Nanobody variants against a RelE/ParE family toxin

The target was a RelE/ParE family protein from Rhizobiaceae, the toxin of a bacterial toxin-antitoxin system. The site lay mostly on two helical stretches and a neighbouring strand, where hydrophobic side chains sat among charged and polar ones.

The target sequence: MKYTVRLSVAAQRDIDALVDYLVVHAGEPVAQAYIDRLQTFLKGFQSFPKRGTVRSEIRDGLRIVGFERSLSIAFTVKGETVYILRVMSGGQELRLYDE

The starting nanobody: QVQLQESGGGLVQAGGSLRLSCTTSGFTSDNAILSWFRQAPGEEREFVGRIRVRYGLTKYADSVKGRFTISRDNAKNTFYLQMNSLKTEDTAVYYCAASPYLTDEYYWGQGTQVTVSS

Co-folded model of the target and the binder:
């Protein structure tokens, strides 16, 4: 079974800001490699959607999974779709209302 | 309907240049990944290069780095592969491909033959 993976506007902005930061501070080769690995990770939700830790105390159905100990990815699974809600760097507070 | 069509293939002498075109339709996302691949007879399809449109980030296979360049038309429905200093080992069917969104699979063109003679 293959799930559809969709990014919220906020999640897309989070990724854009991360890539922009990496280009400026680490250079294009590092930024390129990072977004390549992140893309592969996000596509993995198509086959294995119910990962991470359930955080229903924050929001019903919310799940959080780490990526390379540097990012926290907030998402929910509804039907056959995974909704990526936010992509946050380590140390940031979860902000679901910042859309 | 997402569609891609290559053109510009043909016969060229080693050391020469050729520009391939890929016309796209059915998507307009500025987050697209636009790529070129090639396949020689009896071999697996090989990555040639790509551009992540939003960021302007390009990546090329080592075998073509410095010789091949990907570019886009200002109208954004056509992207190109400029191939310089061609070698006989560049002979292949060249495919353009596009992933309109970060998590989409590639959509593929039909391919165009490039033949480099010595």
């Amino acid at each position: 079974m293959k799930y559809t993976v969709r990014l919220s506007v906020a999640a897309q902005r989070d990724i854009d800001a991360l890539v922009d930061y990496l280009v400026v501070h680490a250079g294009e080769p590092v930024a390129q490699a990072y977004i390549d690995r992140l893309q592969t990770f996000l596509k993995g939700f198509q086959s294995f959607p119910k990962r991470g830790t359930v955080r229903s105390e924050i929001r019903d159905g919310l799940r959080i999974v780490g990526f390379e100990r540097s990012l926290s990815i907030a998402f929910t699974v509804k039907g056959e779709t995974v909704y990526i809600l936010r992509v946050m760097s380590g140390g940031q507070e979860l902000r679901l209302y910042d859309e | 309907q997402v569609q891609l069509q290559e053109s510009g293939g043909g016969l060229v002498q080693a050391g020469g240049s050729l520009r391939l075109s890929c016309t796209t339709s059915g998507f307009t996302s500025d987050n697209a990944i636009l790529s070129w691949f090639r396949q020689a007879p009896g071999e697996e399809r090989e990555f040639v290069g790509r551009i992540r449109v939003r960021y302007g980030l390009t990546k090329y296979a080592d075998s073509v780095k410095g010789r091949f360049t990907i570019s886009r038309d200002n109208a954004k429905n056509t992207f190109y592969l400029q191939m310089n200093s061609l070698k006989t080992e560049d002979t292949a069917v060249y495919y353009c491909a596009a992933s309109p969104y970060l998590t989409d699979e590639y959509y593929w063109g039909q391919g165009t033959q490039v033949t480099v003679s010595s």

All structures and effects of mutations were computed predictions, not measurements. Numbering runs sequentially along each chain and follows no antibody scheme.

At the start, the binder's CDR2 lay against the helices, with R54 and Y55 at target D16, and R50, R52 and K59 around target D36. CDR1 touched target Q12, and CDR3 reached the strand. Each step was made from, and compared with, the best design so far, called the reference.

The first step was R54Y/K59S, and predicted affinity fell sharply. These CDR2 residues had formed salt bridges, R54 with target D16 and K59 with target D36. The variant could not be placed reliably on the target. Removing two positive charges opposite acidic residues was a plausible cause, but their shares could not be separated.

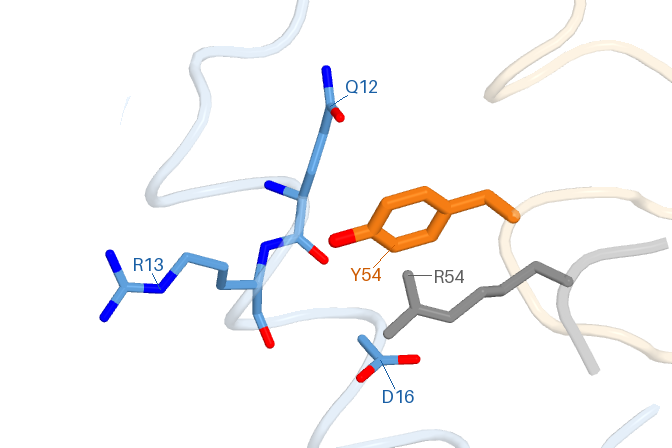
R54Y, with the old side chain in gray, the new one in orange, and target Q12, R13 and D16 in blue. The close-ups each come from a single predicted structure, whose polar contacts are dashed; the discussion ignores those that don't recur across predictions.

Y55L/T103D also brought a large fall in predicted affinity. In CDR2, Y55 had hydrogen-bonded to target D16 and rested against D16 and V19. In CDR3, T103 had bonded to the backbone of target V5 and touched V5, L7 and K43. No dependable pose emerged. Leucine lacks tyrosine's hydroxyl, and aspartate would put a charge beside hydrophobic residues, so either could have hurt.

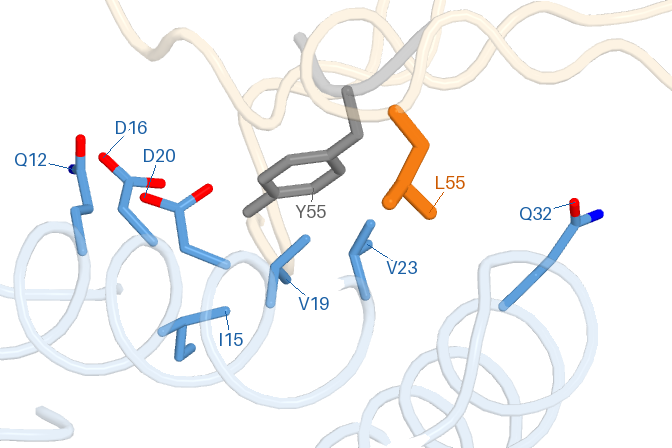
Y55L beside target Q12, D16 and V19.

With I33N/Y55W, predicted affinity stayed about level, and the reference was kept. Binder position 33, in CDR1, only grazed target Q39 with either side chain. W55 gave up the hydrogen bond to target D16, made one to D20, and lay against V19, V23 and I35. In CDR3, Y101 gained packing while L102 and T103 lost hydrogen bonds, so gains and losses may have cancelled.

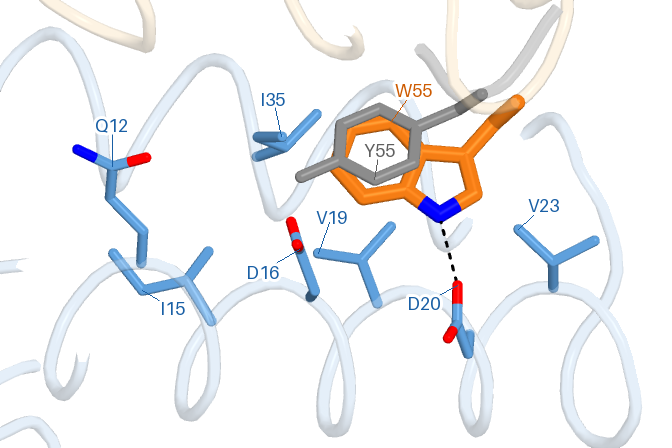
Y55W among target D16, V19, D20, V23 and I35.

Next came Y55H/E105Y, for which predicted affinity fell steeply. The mutations replaced the tyrosine at target D16 and V19 with a smaller ring, and removed the CDR3 glutamate that had paired with target K2. Without a trustworthy structure, it was unclear which mattered more.

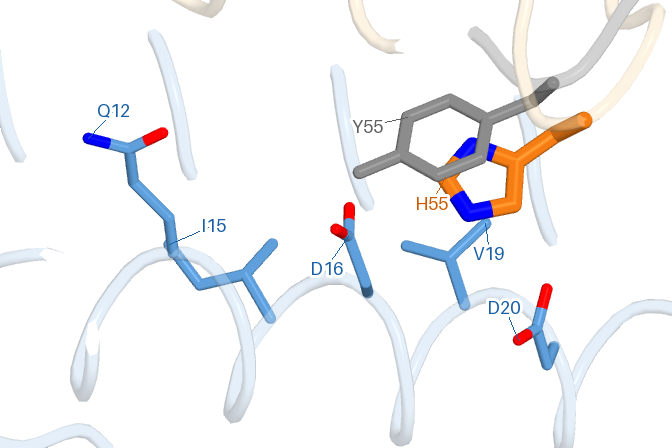
Y55H near target I15, D16 and V19.

K59Y/E105W lowered predicted affinity by a wide margin. Neutral aromatic rings replaced the binder's salt-bridge partners for target D36 and K2. The new rings' positions were uncertain, but neither could have supplied the missing charge.

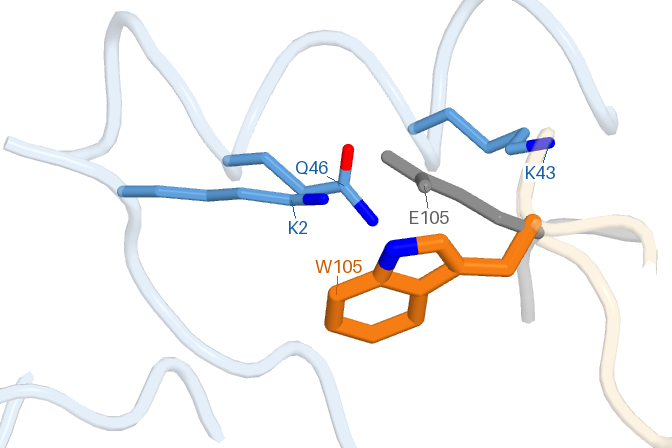
E105W, with the variant laid onto the earlier design's pose, near target K2, K43 and Q46.

The sixth step, R52Q, produced a large fall in predicted affinity. This CDR2 arginine had lain against target I35, formed a salt bridge with D36 and hydrogen-bonded to Q39. Glutamine is shorter and uncharged, yet still polar, and gave no reliable pose. The position evidently mattered, though this step alone could not say whether through charge or packing.

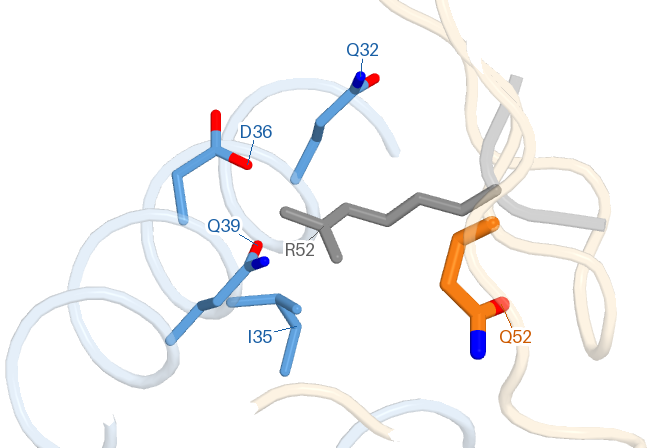
R52Q facing target Q32, I35, D36 and Q39.

For R52L/Y55R, predicted affinity again dropped far below the reference, and the complex was poorly defined. Leucine could not keep the arginine's polar bonds to target D36 and Q39, while the second mutation removed the ring lying on target V19. Because they came together, this was no clean test of a hydrophobic residue at binder position 52.

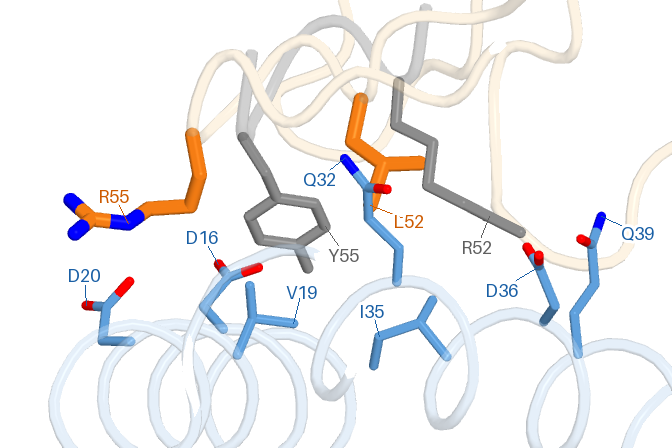
Y55R and R52L with target D16, V19, I35 and D36.

T103M/E105W, both in CDR3, sent predicted affinity down heavily. The binder lost the threonine that had bonded to the backbone of target V5, and the charge that had paired with target K2. The larger side chains might also have crowded the loop, but there was no credible pose in which to check.

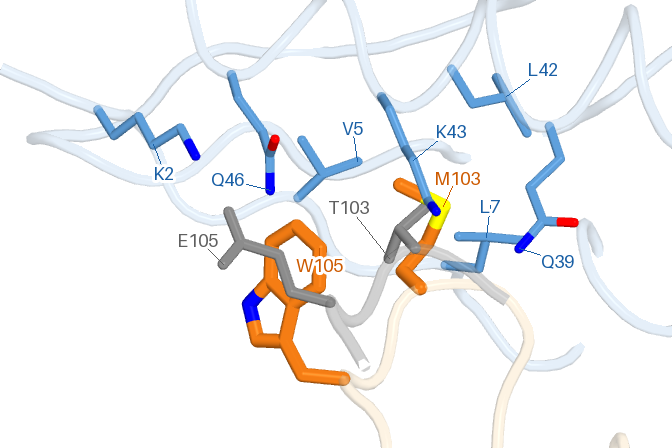
T103M and E105W near target K2, V5, L7 and K43.

The ninth step was K59N, and predicted affinity rose. The salt bridge to target D36 disappeared, and the shorter asparagine merely brushed target Q32. Elsewhere, target Q12 gained hydrogen bonds from binder N31 and Y55, and packing from R54. The benefit may therefore have been indirect, a better seating around that glutamine. K59N was carried forward as the reference.

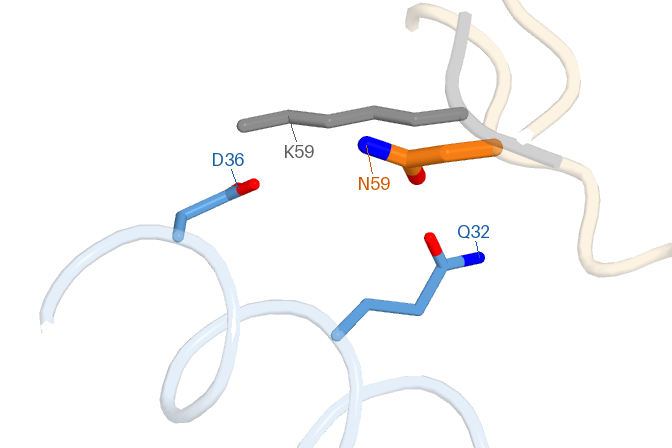
K59N beside target Q32 and D36.

P100E, in CDR3, raised predicted affinity further and joined the reference. The proline had made no consistent contact, and the glutamate hardly reached target Q39. Its neighbour Y101, however, now lay against target I35 and bonded to its backbone. Binder N59 also settled against target Q32, while L57 lost touch with target V23. Proline restricts the backbone, so replacing it perhaps let the loop present Y101 better.

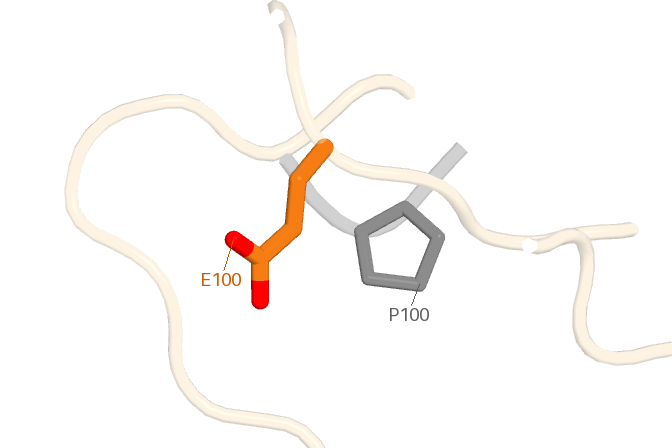
P100E, with no target residue close enough to be drawn.

With R52Y/N59K, predicted affinity rose again, and both mutations entered the reference. Y52 kept the packing against target I35 but lost the arginine's bonds to D36 and Q39. The restored K59 touched target Q32 and renewed its salt bridge to D36. One reading was that lysine met the need for charge while tyrosine covered the hydrophobic patch. Neither was tested alone in this background, but the lysine's return suggested that its value depended on its neighbours.

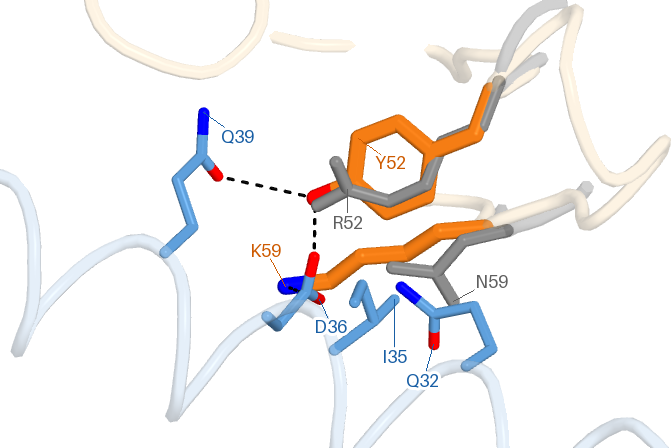
R52Y and N59K facing target Q32, I35, D36 and Q39.

Predicted affinity fell with L102M. This CDR3 leucine had nestled against target L7 and L42, with its backbone hydrogen-bonded to Q46. Methionine kept that packing and also reached target V5 and K43, but the backbone bond was gone. Touching more residues did not help, possibly because the branched leucine held the loop in a better position.

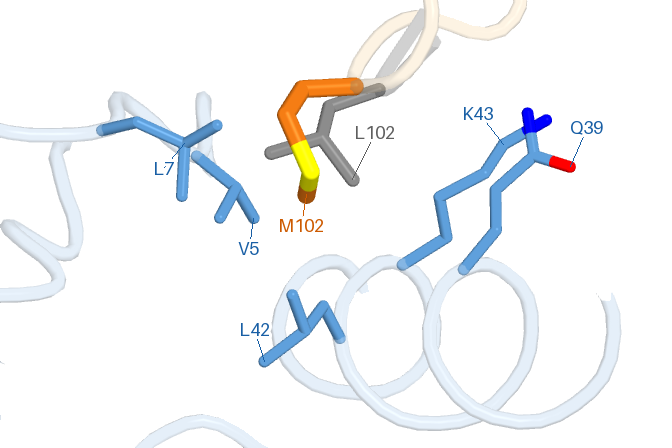
L102M among target V5, L7, L42 and K43.

N31H, in CDR1, likewise lowered predicted affinity. Asparagine had hydrogen-bonded to target Q12, whereas histidine leaned on Q12 and bonded to D16. Binder R54 and Y55 both lost their contacts with target Q12, and L102 lost its bond to target Q46. New contacts, including a salt bridge from R54 to target D20, apparently did not repay the disruption.

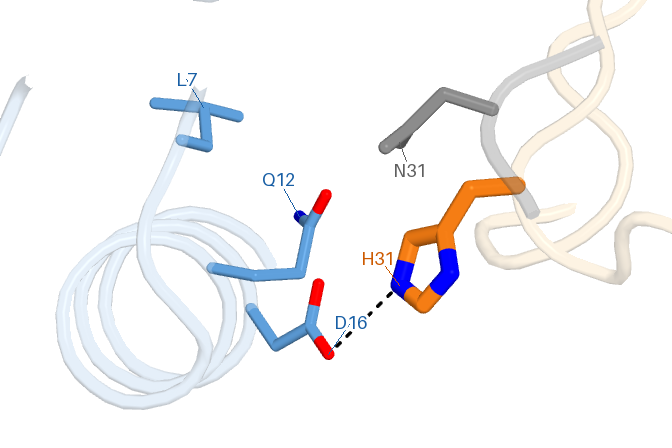
N31H near target L7, Q12 and D16.

Y52M left predicted affinity essentially unchanged, and the reference kept its tyrosine. Methionine lay against target I35 as the ring had, and binder R50 gained a hydrogen bond to target Q32. Together with the earlier glutamine result, from a different background, this suggested that position 52 needed enough nonpolar surface to cover target I35 more than it needed a ring or a charge.

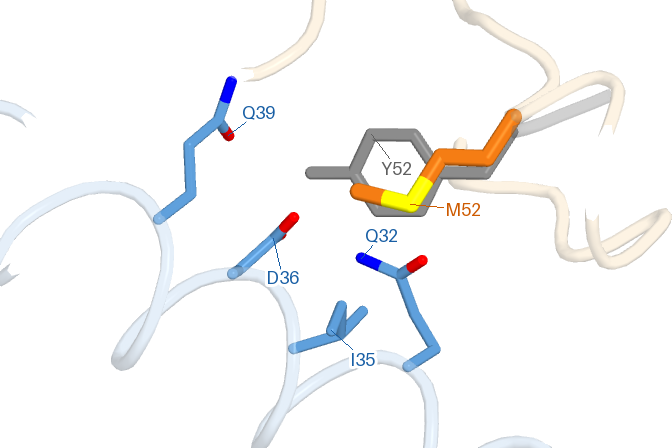
Y52M beside target Q32, I35, D36 and Q39.

At the fifteenth step, R54F, predicted affinity fell a long way. Phenylalanine touched target Q12 and D16 but could not replace the salt bridge to D16. Binder N31 and Y55 also lost their hydrogen bonds to this helix, although Y55 and L57 gained hydrophobic contacts. The arginine's charge seemed to anchor a polar network for which extra packing was no substitute.

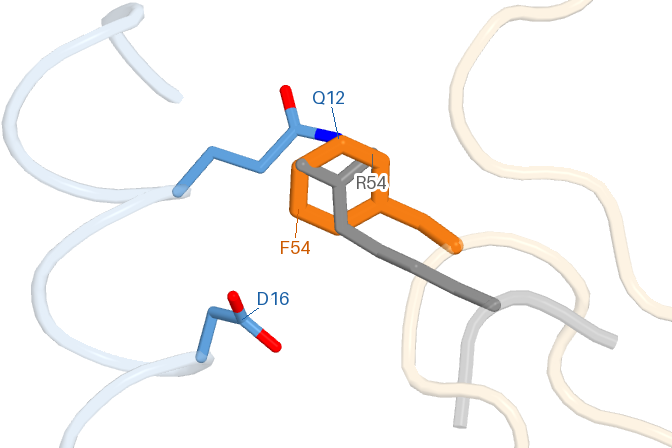
R54F facing target Q12 and D16.

Y55N caused a steep fall in predicted affinity. In this reference, the tyrosine hydrogen-bonded to both target Q12 and D16 while lying against D16 and V19. Asparagine retained only the V19 contact. Although it can form hydrogen bonds, it was probably too short to reach the same partners.

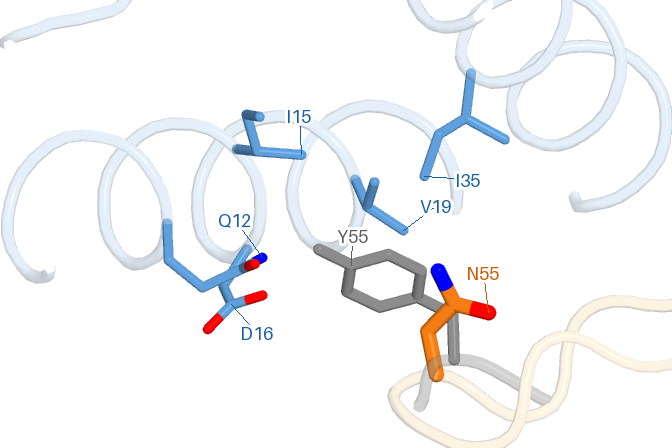
Y55N with target Q12, D16, V19 and I35.

When Y55V was tried, predicted affinity was far lower too, and no convincing pose was found. Valine might suit target V19 chemically, but it has neither the ring's reach nor a polar group for target Q12 and D16, which probably explained the loss.

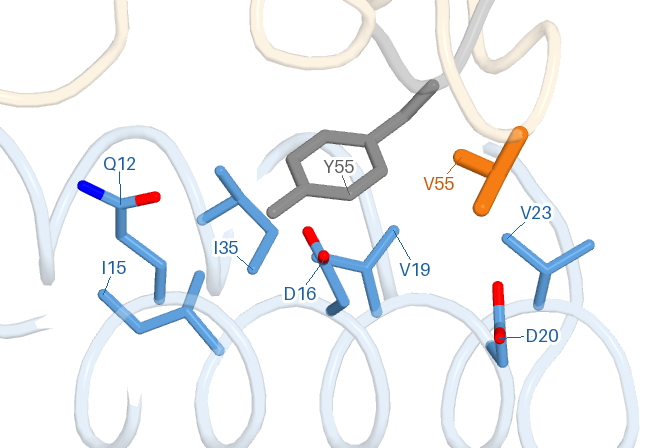
Y55V among target Q12, D16, V19 and V23.

Y55T cut predicted affinity severely. Threonine touched only target V19, and binder N31 lost its bond to target Q12. Added packing by binder R54 and L57 did not compensate. A hydroxyl alone was apparently insufficient when held so close to the backbone.

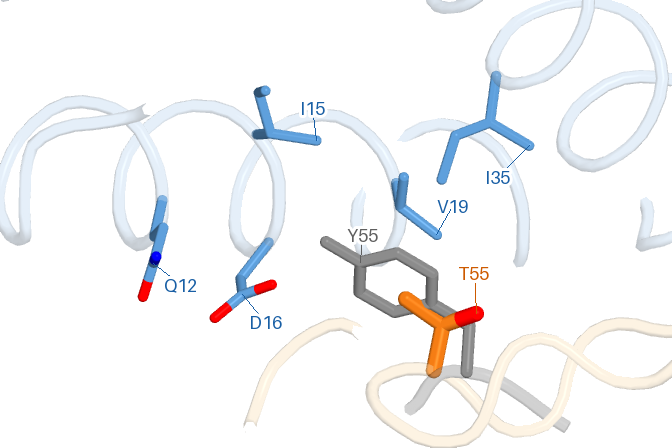
Y55T near target Q12, I15, D16 and V19.

With R54L, predicted affinity fell sharply. Arginine had rested on target Q12 and paired with D16, while the leucine variant could not be positioned with confidence. As with phenylalanine, the likely problem was a nonpolar side chain opposite an acid.

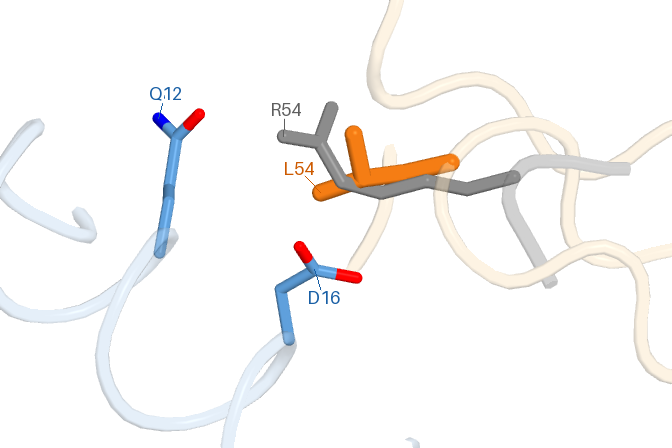
R54L beside target Q12 and D16.

The best design overall was the reference set at the eleventh step. It differed from the start by R52Y/P100E, since position 59 had returned to lysine. Its predicted affinity was far above that of the start, and its interface was modelled with confidence.

Its sequence: QVQLQESGGGLVQAGGSLRLSCTTSGFTSDNAILSWFRQAPGEEREFVGRIYVRYGLTKYADSVKGRFTISRDNAKNTFYLQMNSLKTEDTAVYYCAASEYLTDEYYWGQGTQVTVSS

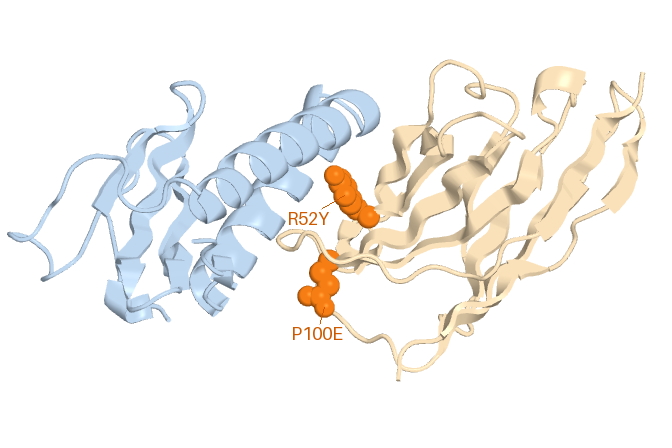
The whole final complex, with the target in pale blue, the binder in pale orange, and the side chains changed by R52Y/P100E as orange spheres.

Taken together, the predictions favored a precise polar fit around target Q12 and D16. That meant a small amide at binder position 31, a long positive side chain at 54, and a large aromatic at 55, where tyrosine bonded to both partners while covering target V19. Tryptophan was tolerated there, in its one test alongside I33N. On the other helical stretch, they favored tyrosine or methionine at binder position 52 against target I35, with binder R50 and K59 pairing with target D36, and L57 lying on target E28, A31 and Q32.

In CDR3, the predictions preferred glutamate to proline at 100, with Y101 against target I35 and Q39, and leucine at 102 against target L7 and L42. In the best design, the backbone of T103 bonded to target K43 and D104 paired with target K2 and K43, though neither was tested alone. The changes to avoid were nonpolar residues at binder position 54, short side chains at 55, glutamine at 52, and replacements at 31 or 102 that gained contacts at the expense of existing hydrogen bonds.